User: The target is a DUF3284 domain-containing protein from Jeotgalibacillus, possibly one domain of a longer chain. The binder is a nanobody of 122 residues, numbered straight along the chain rather than by an antibody scheme.
Target sequence: MGALNQTMVIERPIETVFNETIQMEKSPEIMDQVISVKKLTEGPIGEGTRYEEVRDLGGRKVQSELVVTEFEENQSYAVTSEQNGVKIKFRYTFREEGQNSTFVTFDGTITTEGFARSLFKGMIVRMISKEELFHLQKLKKYIESRTEDTHDENND
Starting nanobody: QVQLQESGGGSVQPGGSLTLSCAASGYISSFSLVGWFRQAPGKENEGVAAILYGSDITTYADSVKGRFTISRDNAKDTVYLRMNSLKPEDTAIYYCASLPIFSSLEDDDDYWGQGTQVTVSS

Folding the sequences together gives this model.
Amino acid sequence: MGALNQTMVIERPIETVFNETIQMEKSPEIMDQVISVKKLTEGPIGEGTRYEEVRDLGGRKVQSELVVTEFEENQSYAVTSEQNGVKIKFRYTFREEGQNSTFVTFDGTITTEGFARSLFKGMIVRMISKEELFHLQKLKKYIESRTEDTHDENND
Amino acid sequence: QVQLQESGGGSVQPGGSLTLSCAASGYISSFSLVGWFRQAPGKENEGVAAILYGSDITTYADSVKGRFTISRDNAKDTVYLRMNSLKPEDTAIYYCASLPIFSSLEDDDDYWGQGTQVTVSS
């Protein structure tokens, strides 16, 4: 299973998982290489929301702009960046697995423009995949460590 | 603002080894994909090996895995392709290229070398 096609069960209700997943500004607490994420647009998170992301890759800081390109509450969420002839889309889907469990998929799509990058596309995919290794496992650990399972016990 | 100079090409017998060098004049932008293409007579260009500049992330075409090694000398701004167990099918013109993958505050242009011939024949 490649790093750009991950699945995970997160032991929390779908609303909790979705709402935590879309909080891009918390990414530095989840992924070691992410230094910062700052929301650039006003208003609630939704399609068209933009972020500035800074990553530490090999001791150097890399800046990207991320755009939310899919937003369906409790169903799907996608962010896309496009720079230097490389377009990267990371897409999440969410489905109830039980009352307090959510099945999450994560998939990455990489599109290249121009002759040289297209010839190296497979190599570009492999390099980016190494950066996202264990993404959903880290997300699961983060969500489950920060949230309580408040749905499961109190309604007699 | 960057020029790439390949060296180390030549003729060898099957099973032989060669090391190609790609020396950069000027500063290579952070997080450029620096690597090697090749083109054999009558064939399409193909990517051979690449390294993400500023890191140790490398990748290889399936046809060269286990035989070729790409590496970087940080002090000299030079990328090497060590080619072992060479086969006649490796005969080609080898080109070095620098292709920015991530945005930076620096130069985002593509740069290409002029090519160096590798010939493997018995």
């Amino acid at each position: 299973m490649g790093a750009l096609n991950q699945t995970m069960v997160i032991e929390r209700p779908i609303e909790t998982v979705f709402n935590e997943t879309i909080q891009m500004e918390k990414s530095p607490e989840i992924m070691d290489q992410v230094i910062s994420v700052k929301k650039l647009t006003e208003g609630p998170i939704g399609e068209g929301t933009r972020y500035e992301e800074v990553r530490d890759l090999g001791g150097r800081k890399v800046q990207s702009e991320l755009v939310v390109t899919e937003f369906e509450e409790n169903q799907s969420y996608a962010v896309t960046s496009e720079q230097n002839g490389v377009k990267i889309k990371f897409r999440y889907t969410f489905r109830e697995e039980g009352q307090n469990s959510t099945f999450v998929t994560f998939d990455g799509t990489i599109t290249t423009e121009g002759f040289a990058r297209s010839l190296f596309k497979g190599m570009i995919v492999r390099m980016i995949s190494k950066e996202e290794l264990f993404h959903l496992q880290k997300l699961k650990k983060y969500i489950e460590s920060r949230t309580e399972d408040t749905h499961d016990e109190n309604n007699d | 603002q960057v020029q790439l100079q390949e060296s180390g090409g030549g003729s060898v017998q099957p099973g032989g080894s060669l090391t190609l060098s790609c020396a950069a004049s000027g500063y290579i932008s952070s997080f450029s994909l620096v690597g090697w293409f090749r083109q054999a007579p009558g064939k399409e260009n193909e990517g051979v090996a690449a390294i993400l500049y500023g890191s140790d992330i490398t990748t290889y075409a399936d046809s060269v895995k286990g035989r070729f090694t790409i590496s970087r000398d940080n002090a000299k701004d030079t990328v090497y392709l060590r080619m072992n167990s060479l086969k006649p099918e490796d005969t080609a013109i080898y080109y070095c290229a620098s292709l920015p993958i991530f945005s930076s505050l620096e130069d985002d242009d593509d740069y290409w070398g002029q090519g160096t011939q590798v010939t493997v024949s018995s």
Where on the target does the nanobody sit?

Advisor: On a largely greasy patch with a basic rim. One side is helical and offers F115, A116, L119, F120, M123, I124 and M127, with R117 and R126 among them. The other side is strand, with L57, R60, V62, Q63, Q83 and V86, plus N84 in a loop. In the starting model, the binder's F31 and L33 in CDR1 and L99, I101 and F102 in CDR3 cover apolar target residues, while its D110 forms a salt bridge with the target's R117. Structures and outcomes alike are computed here; nothing has been measured in a laboratory.

User: The first candidate carries two substitutions, G35D at the end of CDR1 and E106D in CDR3. How does it compare with the starting design, our first template?

Advisor: It underperforms in silico, so the starting design stays the template. G35 lies lightly against the target's F120, and E106 has no lasting contact. The model places neither new aspartate with confidence, so the contacts can't explain the result. One possible reason is that D35 puts bulk and charge where glycine has no side chain, close to an aromatic target residue. The two substitutions are not separated.

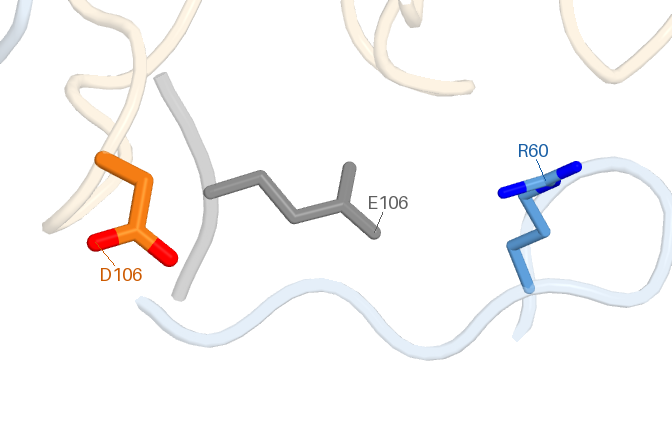
The binder's E106D substitution near the target's R60, with the old side chain in gray, the new one in orange and the target in blue. Each close-up shows one of several predicted models, with close polar atoms joined by dashes; the text goes by what most predictions agree on, which may be fewer bonds.

User: Next come F31L in CDR1, I57D in CDR2 and S103N in CDR3, all together. What does the prediction say?

Advisor: The modelled interface improves, and this candidate becomes the template. F31 covers the target's L57, R60 and V62, whereas L31 keeps only L57. I57 rests on M127, but D57 forms a salt bridge with R126. S103 has one hydrogen bond to Q83; N103 bonds to both Q83 and N84, and its backbone pairs with that of Q63. The likely gain is polar: an acid meets a basic residue, and an amide meets polar ones. As the three arrive together, none can claim the credit alone.

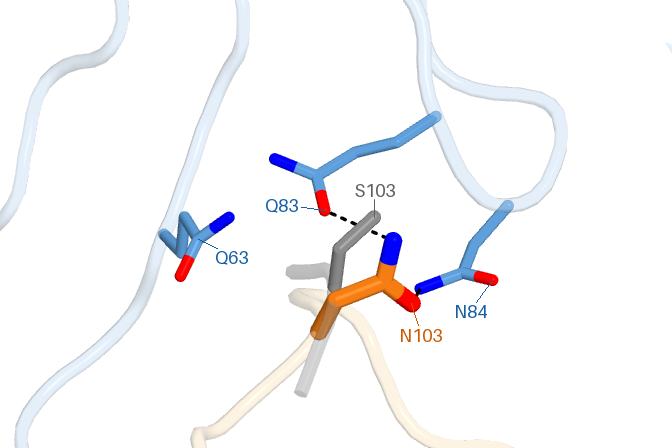
The binder's S103N substitution beside the target's Q63, Q83 and N84.

User: Now a single substitution in CDR3, F102E. Does the template hold?

Advisor: It does: F102E is predicted to be damaging. In the template, F102 lies among the target's L57, V62, Q83, M127 and I128. E102 keeps only M127 from that group. It gains a salt bridge with R55, yet it also comes near the like-charged E131. The probable reason is that a charged side chain is a poor replacement for an aromatic ring on a mostly apolar surface, and one new ion pair doesn't make up for it.

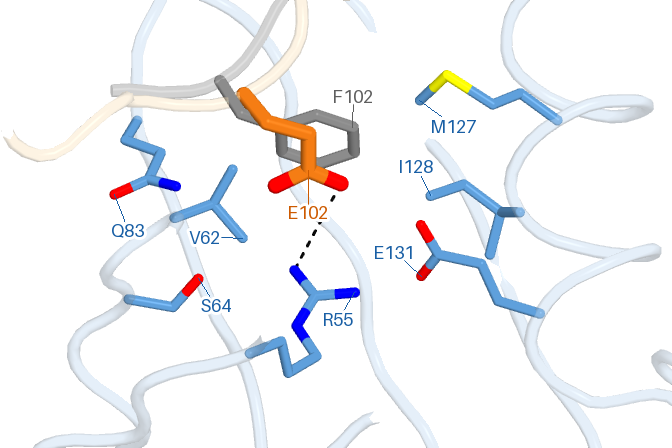
The binder's F102E substitution, with the target's R55, V62, S64, Q83, M127, I128 and E131.

User: The next candidate combines Y27L and L31F in CDR1 with A50L in CDR2. Stronger or weaker?

Advisor: Predicted binding is weaker, and the template is kept. Y27 has a hydrogen bond to the target's R60, which L27 cannot make; it leaves only a faint contact there. F31 reaches M127 as well as L57, and L50 still rests on F120, as A50 does. Elsewhere, N103 loses its packing against Q83. Losing the polar contact at R60 may contribute, but the three substitutions aren't tested apart.

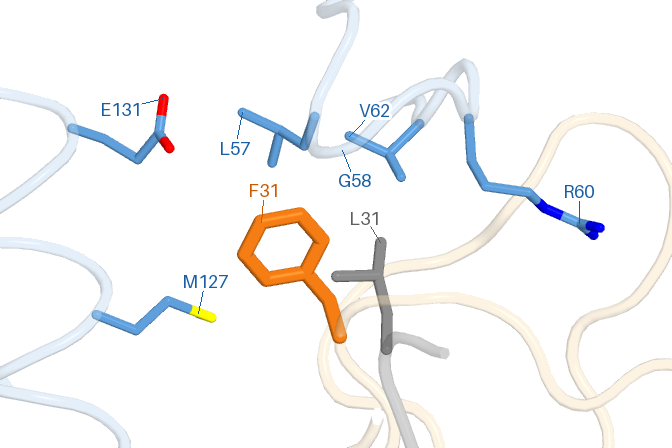
The binder's L31F substitution, with the target's L57, G58, R60, V62, M127 and E131.

User: What about S30W, alone in CDR1?

Advisor: It is predicted to be tolerated, with essentially no change, so the template stays. S30 only grazes the target's G58 and R60. W30 lies against R60, and the binder's F102 also picks up I88. A large aromatic ring adds contact here, but apparently not contact that matters much to the prediction.

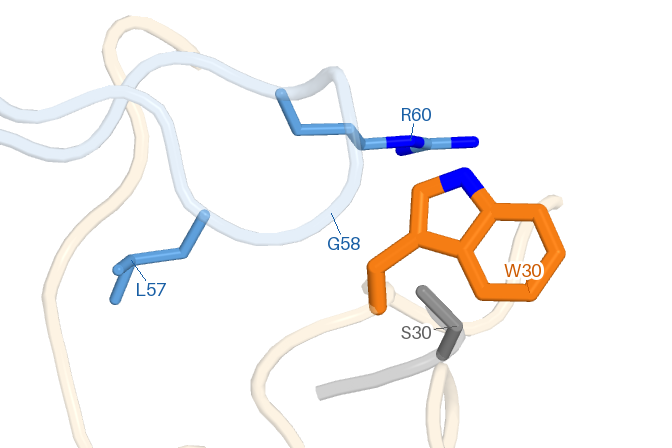
The binder's S30W substitution near the target's L57, G58 and R60.

User: Then L33I, also a lone CDR1 substitution. Such a small change: does it register?

Advisor: Yes, it outperforms the template in silico and replaces it. L33 touches the target's M123, while I33 touches both F120 and M123. Around it, the binder's A50 and T59 gain contact with L119, and L99 gains R117, although F37 gives up F120. Both side chains are apolar and equal in size, so the difference probably lies in shape: isoleucine's branching seems to suit this spot better.

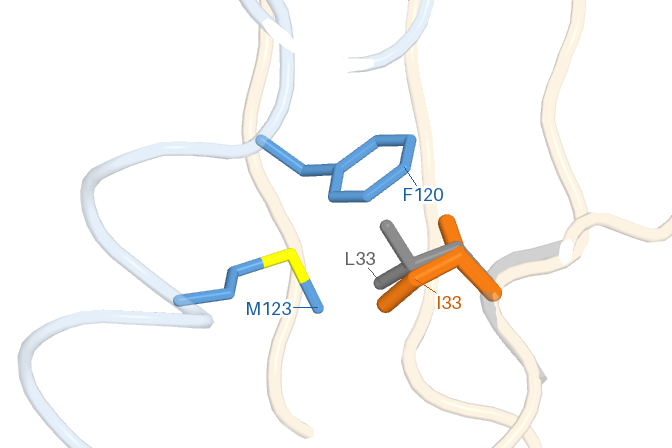
The binder's L33I substitution facing the target's F120 and M123.

User: Another triple: L52P in CDR2, with S104D and D110S in CDR3. How does it fare?

Advisor: The modelled interface deteriorates sharply, and the template is unchanged. P52 moves from the target's M127 to M123. D104 turns a hydrogen bond with R60 into a salt bridge, which looks favorable on paper. S110, however, makes no steady contact, where D110 has a salt bridge with R117. The binder's F37 also loses F115 and L119. The missing charge pair at R117 is a plausible cause, but the candidate doesn't isolate it.

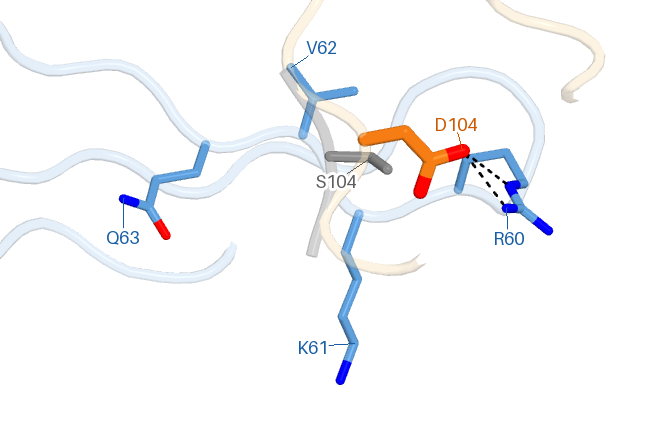
The binder's S104D substitution near the target's R60, K61, V62 and Q63.

User: Position 110 comes up again, this time as D110W, paired with S30L in CDR1. What is expected?

Advisor: A much weaker binder is expected, and the template remains. The model isn't sure where either new side chain goes, so there are no new contacts to interpret. What is clear is the chemistry given up: tryptophan has no negative charge to pair with the target's R117, as D110 does. That fits the poor result, though S30L is present too.

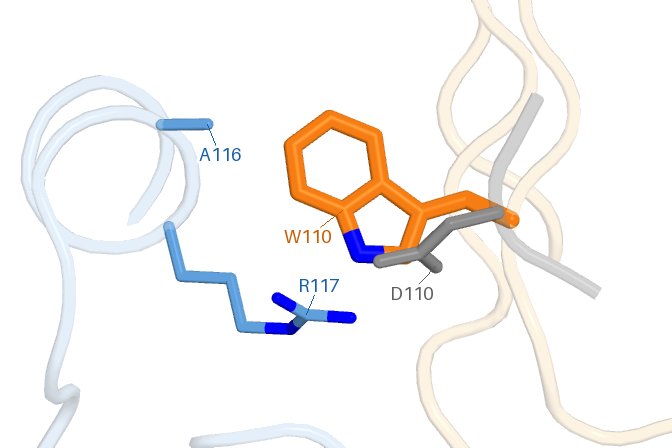
The binder's D110W substitution beside the target's A116 and R117.

User: Next, I33W in CDR1, A50V in CDR2 and S104D in CDR3 go in together. Does the larger aromatic at 33 pay off?

Advisor: Not in this combination: predicted binding is far weaker, and the template stands. W33 touches the same F120 and M123 as I33 does. V50 keeps F120 but loses L119, and D104 only skims K61 and V62 instead of bonding to R60. Further off, the binder's F37 loses L119, I101 loses I124, and S29 loses its hydrogen bond to R60. Added bulk at 33 and 50 may disturb the fit around it, but no single substitution can be blamed.

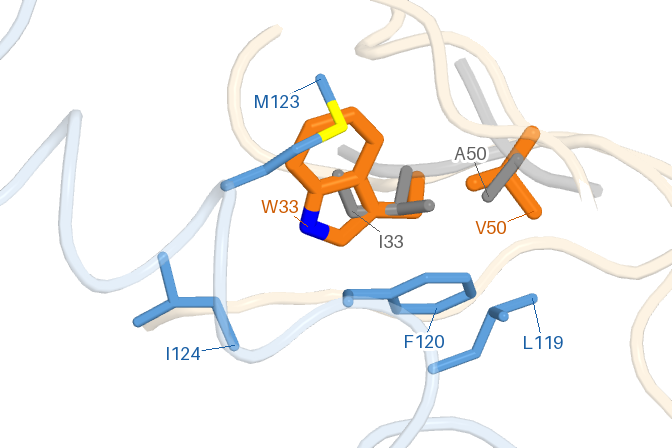
The binder's I33W and A50V substitutions, with the target's L119, F120, M123 and I124.

User: Now D57E in CDR2, with L105I and D108S in CDR3. The charge at 57 is kept, so is the result the same?

Advisor: No, this candidate underperforms in silico, and the template is retained. E57 still has its salt bridge with the target's R126 and its contact with M123, so position 57 offers no obvious explanation. L105 is different: it lies on K61 and Q63 and pairs with K61 through the backbone, while I105 has no steady contact. S108 merely brushes N84. The loss at 105 is the most visible change, but the three substitutions are bundled.

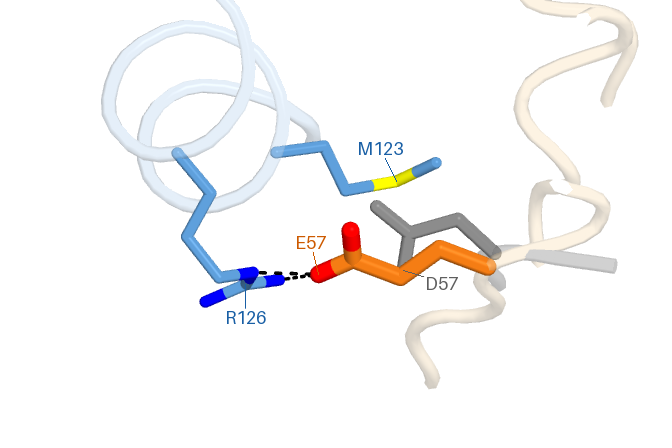
The binder's D57E substitution with the target's M123 and R126.

User: D57I tests that CDR2 position alone. What happens?

Advisor: Predicted binding is weaker, so D57 stays in the template. I57 still rests on the target's M123, but the salt bridge with R126 is gone. The binder's A50 also loses L119 and F120, and I101 loses I124. With only one substitution, the inference is firmer: an acid opposite R126 appears to be worth more than an apolar side chain.

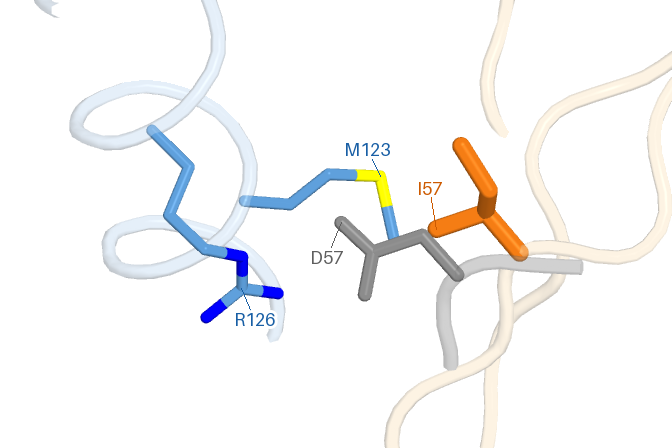
The binder's D57I substitution with the target's M123 and R126.

User: The next candidate has I33P in CDR1 and D108N in CDR3. Is proline acceptable at 33?

Advisor: In this pairing, yes: the candidate is expected to be a stronger binder and becomes the template. P33 keeps contact with the target's F120 and M123. The binder's F37 gains F120 and L52 gains M123, while T59, L99 and I101 each lose a contact. Position 108 has no steady contact before or after. Proline is compact and apolar, which suits this greasy spot, but the contacts don't fully explain the gain, and D108N may share in it.

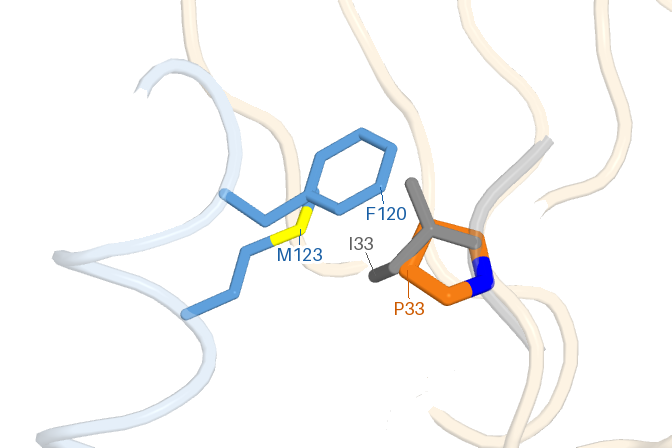
The binder's I33P substitution facing the target's F120 and M123.

User: Then Y27H in CDR1 together with N103D in CDR3?

Advisor: The pair is predicted to be tolerated, at about the template's level, so the template isn't replaced. H27 loses the hydrogen bond that Y27 has to the target's R60, and S29 lets go of R60 as well. D103 keeps the backbone pairing with Q63 and the hydrogen bonds to Q83 and N84, losing only its packing against Q83. Aspartate can still hydrogen-bond to polar neighbors, which may be why so little changes.

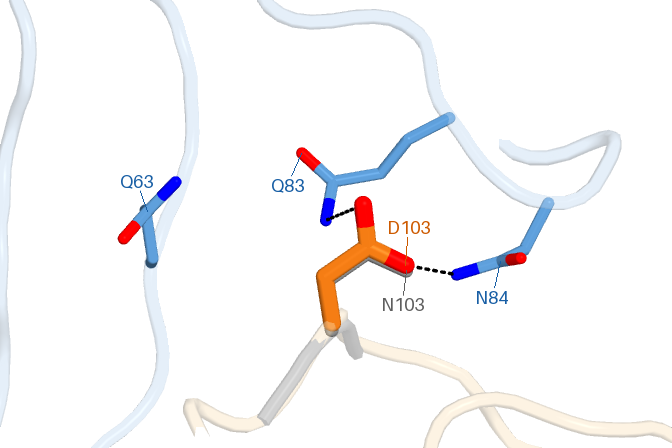
The binder's N103D substitution beside the target's Q63, Q83 and N84.

User: And S29Y in CDR1 with A50I in CDR2?

Advisor: This one is expected to be a weaker binder, and the template is kept. Y29 gives up the hydrogen bond to the target's R60 but makes one to the backbone of L57, and it also covers V62. I50 adds M123 to L119 and F120. Those gains on paper don't translate into a better prediction. Extra bulk may strain the fit, but the contacts don't show it directly.

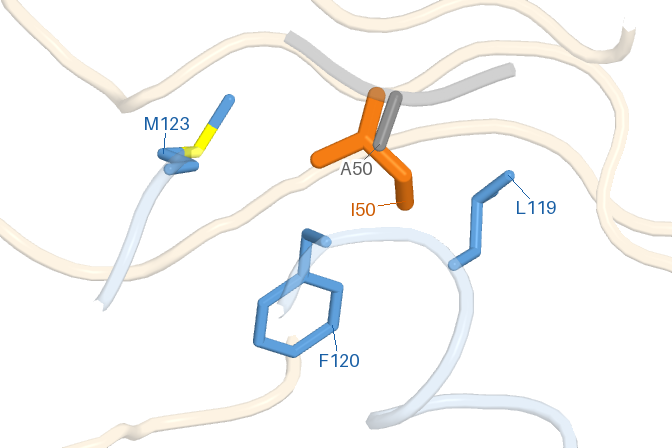
The binder's A50I substitution with the target's L119, F120 and M123.

User: What does E106N, alone in CDR3, do?

Advisor: Almost nothing: the modelled interface holds level, and the template stays as it is. E106 only grazes the target's R60, and N106 has no steady contact. The binder's S29 does lose its contacts with R60. Since E106 does so little there, removing its charge probably costs little.

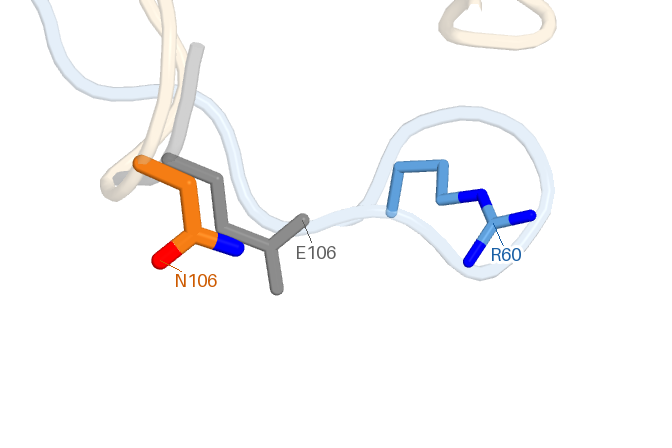
The binder's E106N substitution near the target's R60.

User: So which design comes out on top, and what separates it from the start?

Advisor: The best is the candidate that brought in I33P and D108N. It differs from the starting design by F31L, L33P, I57D, S103N and D108N, and its predicted binding is far stronger than the start's. Confidence in the modelled interface is only moderate, and whether it binds in reality is unknown.
Final nanobody: QVQLQESGGGSVQPGGSLTLSCAASGYISSLSPVGWFRQAPGKENEGVAAILYGSDDTTYADSVKGRFTISRDNAKDTVYLRMNSLKPEDTAIYYCASLPIFNSLEDNDDYWGQGTQVTVSS

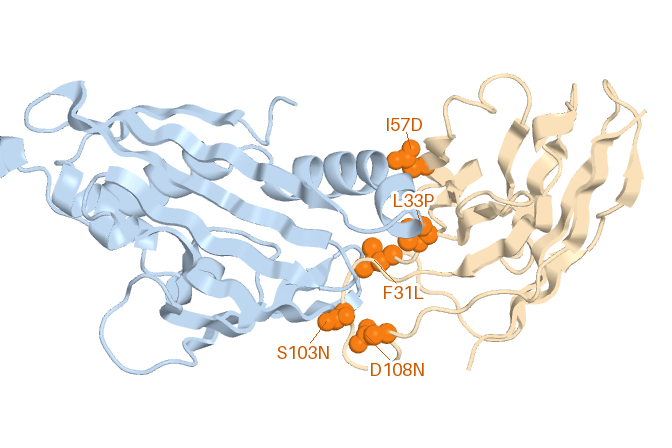
The whole final complex, with the target in pale blue, the binder in pale orange and the side chains that differ from the start as orange spheres.

User: What, then, does this target want from a binder?

Advisor: The predictions favor apolar side chains against the greasy surface and acids opposite its arginines. The clearest evidence comes from single substitutions. Position 102 wants an aromatic, phenylalanine, among L57, V62, M127 and I128, and a charge there is costly. Position 57 wants an acid facing R126. Position 33, against F120 and M123, prefers isoleucine to leucine; proline also does well there, though only tested alongside D108N.

Other lessons are less certain because substitutions came together. Keeping D110 opposite R117 looks wise, since both candidates that lose it fare far worse. Alanine at 50 seems best left small: valine, leucine and isoleucine appear only in weaker candidates. Position 103 suits a polar side chain that can reach Q83 and N84, with asparagine or aspartate both acceptable. L105 is also worth keeping.

At the edge near R60, S30W and E106N change little, so new contacts there promise little. What to avoid, then, is charge in the apolar center, loss of the acids that face R117 and R126, and the assumption that more contact always means stronger predicted binding.